Client: The target is a RusA family crossover junction endodeoxyribonuclease from Eubacteriales, possibly one domain of it: MEAKFTIPGRAIPKARPRVTRAGYAYTPRTTQQFEQLVRIAYKNQCGNFEFPKGAPLLMNIEFCFEPPKSWPKQKREKAIQRKKYPTARPDLDNLWKAVADALNGIAYNDDSQIVAVTCRKVYGEKYRSNVQIATLNY

The starting design is a 67-residue minibinder: DDEDEDRYMSILLNLLDIAEEKFGEDSPQYQRIASLIFIFAMAAANGEDIDKAFRKVLRKVLKILRQ

Modelled complex:
């Protein structure tokens, strides 16, 4: 079983809750908006498909970033050709957490079903994230 | 331009939250607004004129919200 979909736009990482002086946890609004876009993208491309409860899942994600506009054209083209890779924030682990968490109760019952994650940050022409979720073959 | 795309998306997602409150997440109104937001997001990702795409989508979203 397999679901593939694309999340358009810039990926926003799962932020750690910040503790205020009053001790309250805080999640930035932009993280919530990205997670909503993940759900919208999934439903528009995969419909109401849901993986079986308890099924072990694989998740594969490619996070495409635009090269900085300040780079010379030749450097930007090399980046798009995968000869350079994004090494700045955001971190991969926070990025895939945002995607996985957004799909709880939508693509699968719980992201604890995900037993393997493969993800990478790359440069491309436009910001987007390419996601594949599949059942593990025993 | 990237800043405009982010601002437009934020506006549309806030309107989707309003649709959830008014009509419910399972309503046809909410589902239509979500589909319109996806159309905008894909237009922006494909390098289309985001100002025109935003205006067209926003008009349709506001029409639904006025129901």
């Amino acid at each position: 079983m397999e679901a593939k979909f694309t999340i358009p736009g810039r990926a926003i990482p799962k932020a750690r809750p910040r503790v205020t002086r009053a001790g309250y946890a805080y999640t930035p609004r932009t993280t919530q908006q990205f997670e909503q876009l993940v759900r919208i993208a999934y439903k528009n491309q995969c419909g109401n498909f849901e993986f079986p409860k308890g099924a072990p899942l694989l998740m594969n994600i490619e996070f495409c970033f635009e090269p900085p506009k300040s780079w010379p054209k030749q450097k930007r083209e090399k980046a798009i050709q995968r000869k350079k890779y994004p090494t700045a924030r955001p971190d991969l682990d926070n990025l895939w957490k945002a995607v996985a968490d957004a799909l709880n109760g939508i693509a699968y019952n719980d992201d604890s079903q995900i037993v393997a994650v493969t993800c990478r940050k790359v440069y491309g022409e436009k910001y987007r994230s390419n996601v594949q979720i599949a059942t593990l073959n025993y | 331009d990237d800043e405009d795309e982010d601002r437009y998306m934020s506006i549309l997602l806030n309107l989707l939250d309003i649709a959830e409150e008014k009509f419910g997440e399972d309503s046809p109104q909410y589902q239509r607004i979500a589909s319109l937001i996806f159309i905008f997001a894909m237009a922006a990702a494909n390098g289309e004129d985001i100002d025109k795409a935003f205006r067209k989508v926003l008009r349709k979203v506001l029409k639904i919200l006025r129901q």

How does it sit?

Consultant: Two helices meet the target. On the first, L13 and L16 lie along target Q33, Q36 and I40, and S10 hydrogen-bonds to Q33. On the second, F38, A41 and M42 gather around target P8. These structures and all the binding outcomes are predictions, not measurements.

Client: Binder D2 forms a salt bridge with target R10 but lies near the target's like-charged E66. How does D2L change affinity?

Consultant: The prediction leaves it about unchanged, so the starting design remains the reference for comparison. L2 rests against target Y127, perhaps an even trade for the salt bridge.

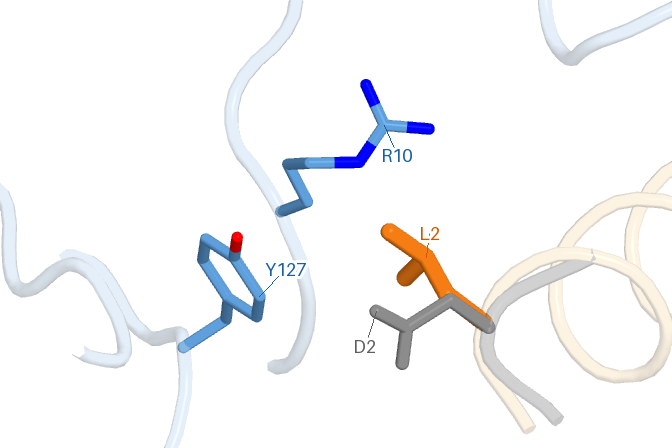
D2L near target R10 and Y127, with the old binder laid onto the new pose, the old side chain gray, the new one orange and target residues blue. In every panel, a dashed line is a polar contact in that particular model; only those that persist from model to model count as bonds in the text.

Client: Binder E5 grazes target G9, and binder G47, in a loop, grazes target K126. Does E5K/G47A make it bind better?

Consultant: No, predicted binding is far worse. K5 has no steady partner, and A47 still grazes K126. The contacts don't explain the loss, and neither change can be singled out.

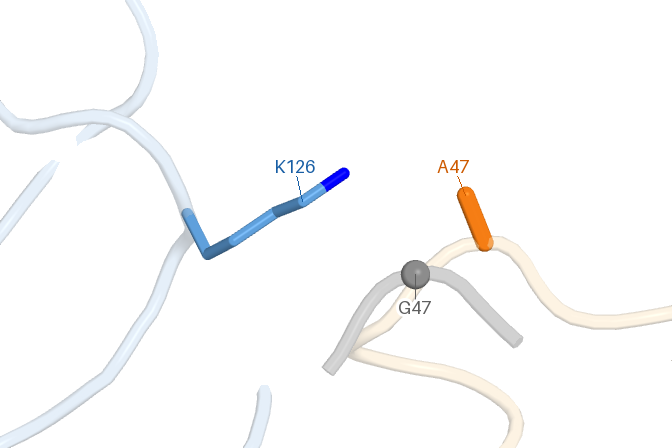
G47A beside target K126.

Client: A45, on the binder's second helix, touches target P8. How does A45L look for binding?

Consultant: Promising: modelled binding improves, and this becomes the reference. L45 keeps P8 and reaches target K126 and R128, probably covering the nonpolar stretches of their side chains. Elsewhere, binder D2 meets target K69 and binder N14 hydrogen-bonds to target Q33, while binder L16 leaves target I40.

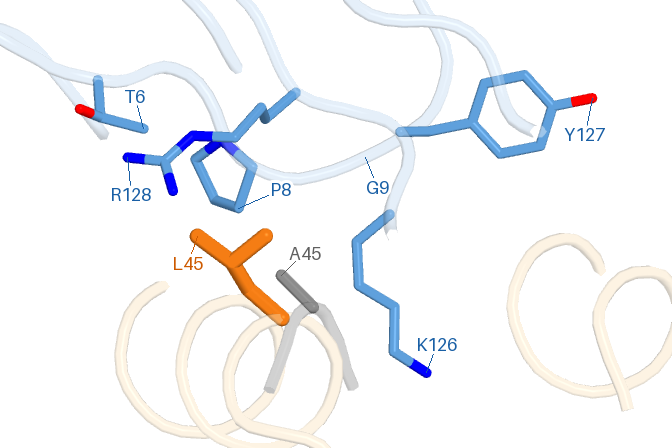
A45L among target T6, P8, K126 and R128.

Client: Binder Q31, on the second helix, has no lasting target contact. Is the Q31N design a weaker or stronger partner?

Consultant: Neither, by the predictions, so Q31 stays. N31 only brushes target K43. Binder D26 pairs with K43 and L16 regains target I40, while D2 loses target K69, with no evident net benefit.

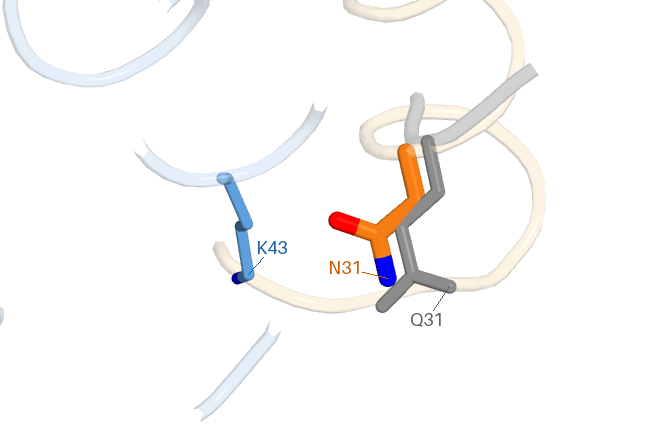
Q31N beside target K43.

Client: N14, on the binder's first helix, hydrogen-bonds to target R29 and Q33. What does N14D do to affinity?

Consultant: It is expected to stay about level, so the reference stands. D14 keeps the Q33 bond and forms a salt bridge with R29. The cost of drawing a charge out of water may offset the attraction.

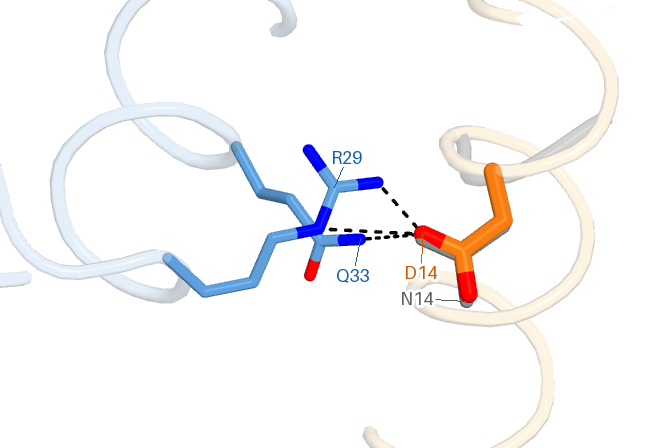
N14D with target R29 and Q33.

Client: Binder L13 lies against target Q33, and binder L45 against target P8, K126 and R128. Does L13F/L45F improve binding?

Consultant: No, computed binding falls sharply. F13 spreads across target Q33, Q36, L37 and I40, and F45 keeps the leucine's partners. Binder D2 loses target K69, and N14 its bond to target Q33. Either ring may be too bulky, but this pair cannot tell us which.

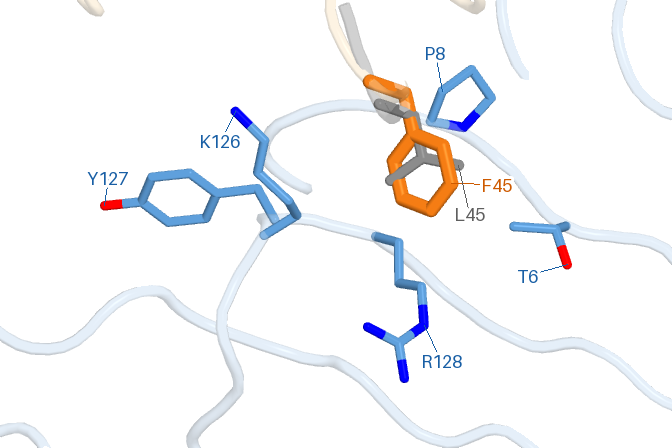
L45F among target P8, K126 and R128.

Client: Binder D6, on the first helix, pairs with target R10, while A34, on the second, skims target I40 and N44. How does D6E/A34S look?

Consultant: Favorable: predicted binding improves, and both changes enter the reference. E6 keeps the salt bridge and S34 still skims the same residues. Binder S35 gains a hydrogen bond to target N44, while D2 loses its packing against target K69. Glutamate's reach or serine's polarity may help, though their effects aren't separated.

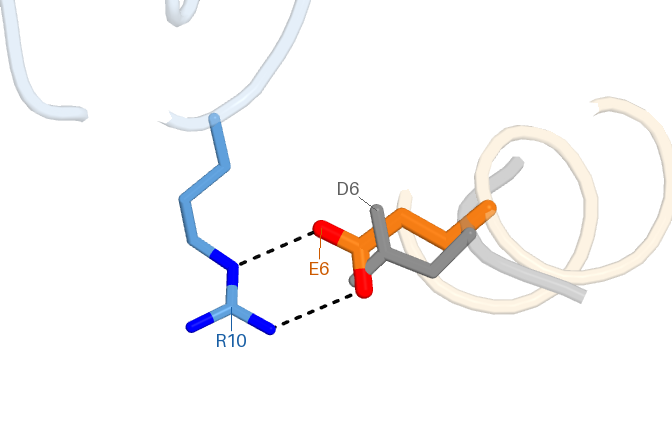
D6E beside target R10.

Client: In this reference, binder N14 still bonds to target R29 and Q33. Is the N14D design weaker or stronger here?

Consultant: Apparently neither, as modelled, and N14 stays. D14 again pairs with R29 and bonds to Q33, suggesting that the neutral amide serves just as well.

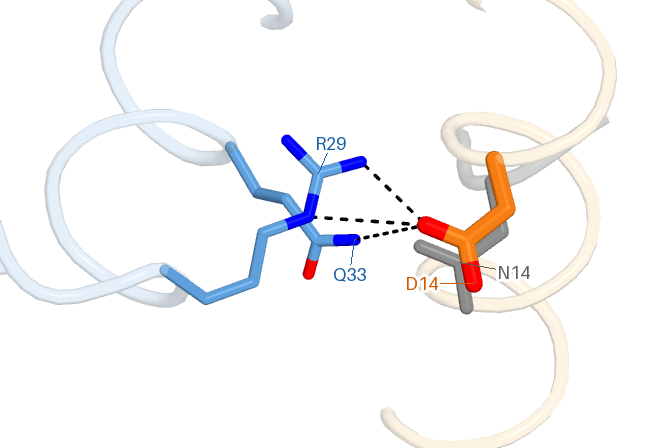
N14D beside target R29 and Q33.

Client: Binder I37 lightly touches target I40, and binder F38 nestles among target P8, I40, A41, N44 and Q45. How does I37L/F38L change affinity?

Consultant: It is predicted to lower it greatly. Binder L37 only grazes the target's L37 and I40, and L38 loses I40 and Q45. Binder S10 loses its bonds to target Q33, although binder D2, L16 and S34 gain contacts. Leucine probably fills the ring's space poorly, but I37L may contribute.

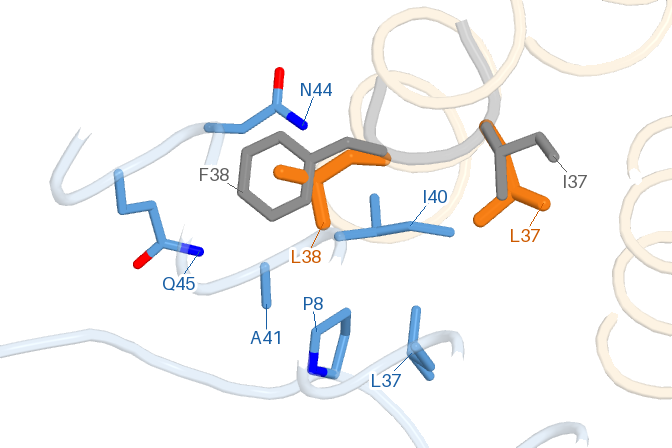
I37L/F38L among target P8, L37, I40, A41, N44 and Q45.

Client: Binder L45 still sits against target P8, K126 and R128. Does L45F alone bind better?

Consultant: No, modelled binding is far worse. F45 has the same partners, so the contacts offer no explanation; a rigid ring may simply fit less well. This change could account for the L13F/L45F loss, leaving the effect of L13F unknown.

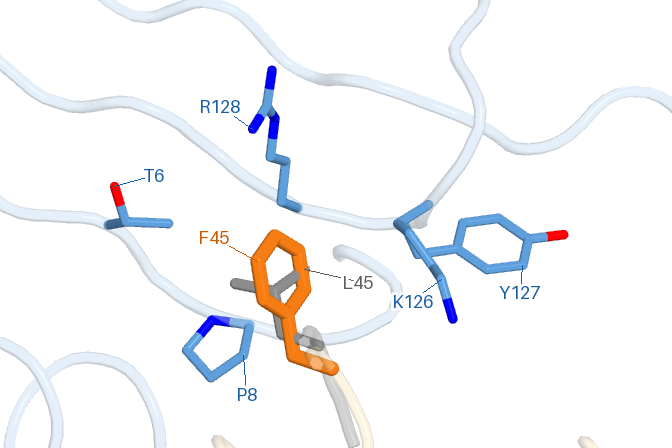
L45F with target T6, P8, K126, Y127 and R128.

Client: Binder D2 now forms a salt bridge with target K69, still near target E66, and binder L16 touches target I40. How does D2I/L16Y look for binding?

Consultant: Good: computed binding improves, making this the reference. I2 lies against target Y127, and Y16 spans target Q36 and I40. Binder S34 gains a hydrogen bond to target N44, while M42 leaves target P8. The neutral D2L result hints that tyrosine's broader coverage matters, but neither change is isolated.

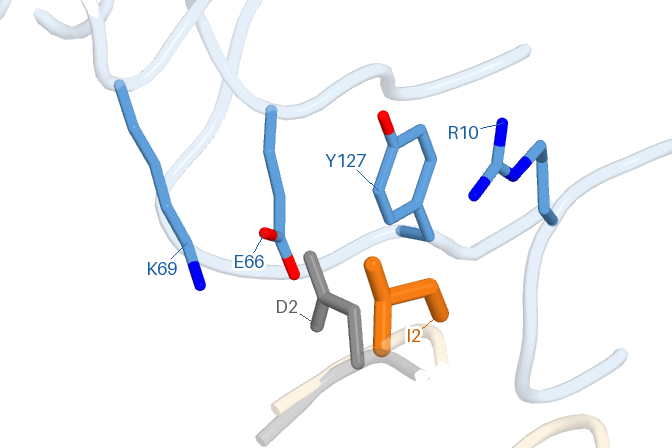
D2I among target R10, E66, K69 and Y127.

Client: Binder S34 bonds to target N44, and F38 occupies the target patch running from P8 to I40 and Q45. Is S34L/F38L a weaker or stronger partner?

Consultant: Much weaker, the predictions suggest. The binder cannot be placed reliably, so there are no new contacts to describe. Removing the hydroxyl, the ring or both may undermine the second helix's hold.

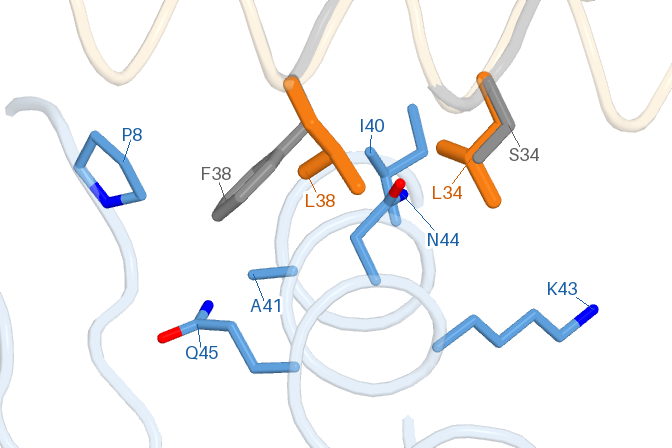
S34L/F38L laid onto the earlier design's pose, near target P8, I40, N44 and Q45.

Client: Starting again from binder S34 at target N44, and binder L45 at target P8, K126 and R128, how does S34T/L45E affect affinity?

Consultant: Predicted affinity drops steeply. T34 leans on target I40 instead, and E45 forms a salt bridge with R128 but gives up the leucine's packing. Binder S35 loses its bond to N44, and S10 its backbone bond to target Q33. A charge probably replaces nonpolar coverage poorly, though threonine may share the blame.

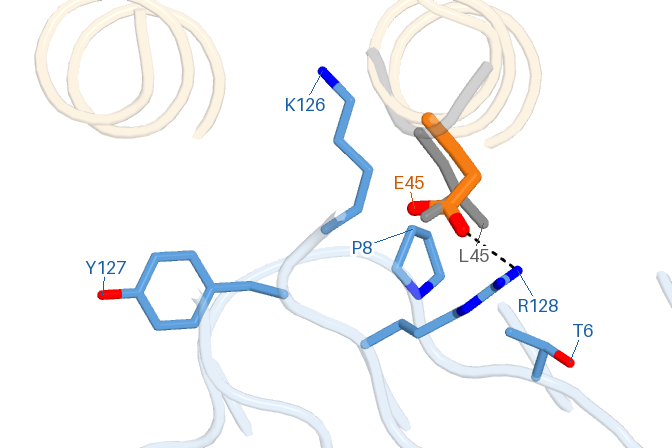
L45E among target P8, K126 and R128.

Client: Binder N14 has its hydrogen bonds to target R29 and Q33. Does N14W make binding better?

Consultant: No, computed binding stays about the same, and the reference holds. W14 merely brushes Q33, so those hydrogen bonds seem to contribute little.

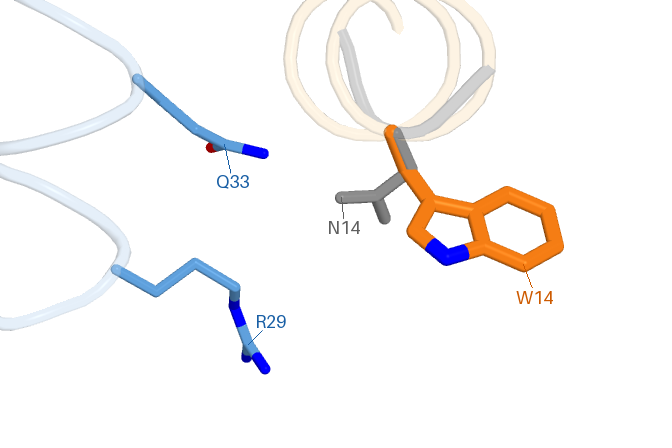
N14W beside target R29 and Q33.

Client: Binder S10 hydrogen-bonds to target Q33, including through backbone, and binder F38 contacts target P8, I40, A41, N44 and Q45. How does S10Q/F38N look?

Consultant: Poor: modelled binding deteriorates badly. The binder shifts, Q10 only skims target R29 and Q33, and N38 retains just N44. Binder M9 meets target L37, while S35 loses its bond to N44. A small amide probably cannot stand in for the ring, and the longer glutamine may also disturb the fit.

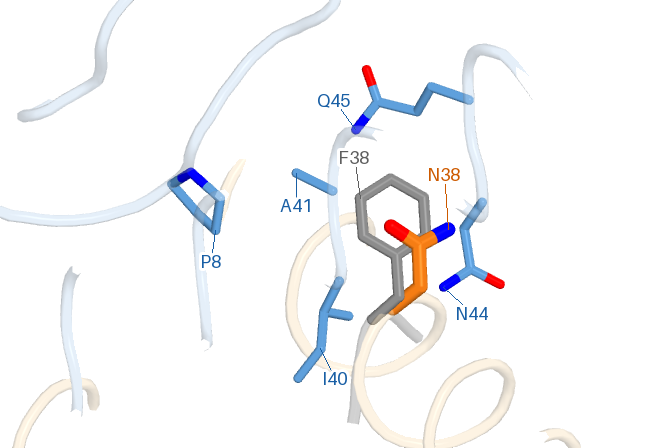
F38N among target P8, I40, A41, N44 and Q45.

Client: With binder N14 bonded to target R29 and Q33 in the current reference, is N14D weaker or stronger?

Consultant: Again neither, by prediction, so it isn't kept. D14 makes the R29 salt bridge and holds Q33, apparently another even exchange.

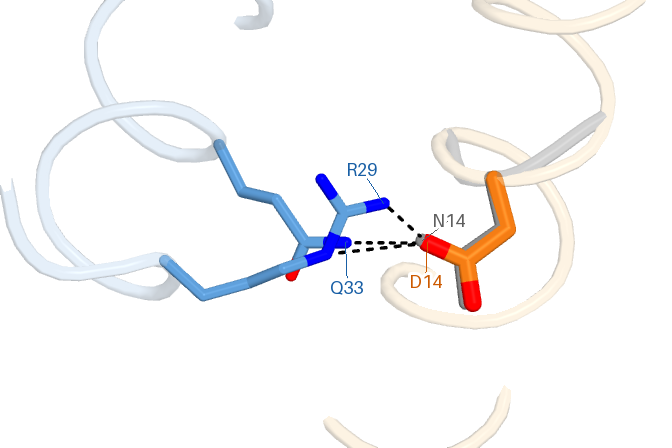
N14D near target R29 and Q33.

Client: Which design comes out best overall?

Consultant: The one carrying D2I/D6E/L16Y/A34S/A45L. It is predicted to bind far better than the start, with a confidently modelled interface. Its sequence is: DIEDEERYMSILLNLYDIAEEKFGEDSPQYQRISSLIFIFAMAALNGEDIDKAFRKVLRKVLKILRQ

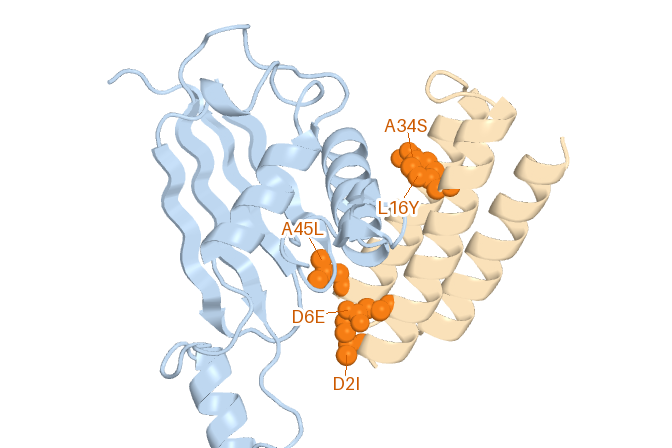
The whole final complex, with the target pale blue, the binder pale orange and side chains that differ from the start as orange spheres.

Client: What does this target want from a binder?

Consultant: The predictions favor a nonpolar core on the binder's second helix: F38 between target P8 and the helix bearing I40, flanked by binder I37 and A41, with L45 reaching target K126 and R128. Leucine at 45 is the only gain traced to a single change. Beside that core, small polar serines at binder 34 and 35 bond to target N44.

On the first helix, they favor nonpolar I2 at target Y127, acidic E6 at target R10, small S10 at target Q33, and L13 and aromatic Y16 along target Q33, Q36 and I40. Binder D17 pairs with target R29, while position 14 tolerates aspartate or tryptophan without benefit.

They argue against phenylalanine at binder 45 and, less directly, against glutamate there, the E5K/G47A pair, or replacing F38. Every design lacking that ring fares far worse in prediction, though each also carries a second change.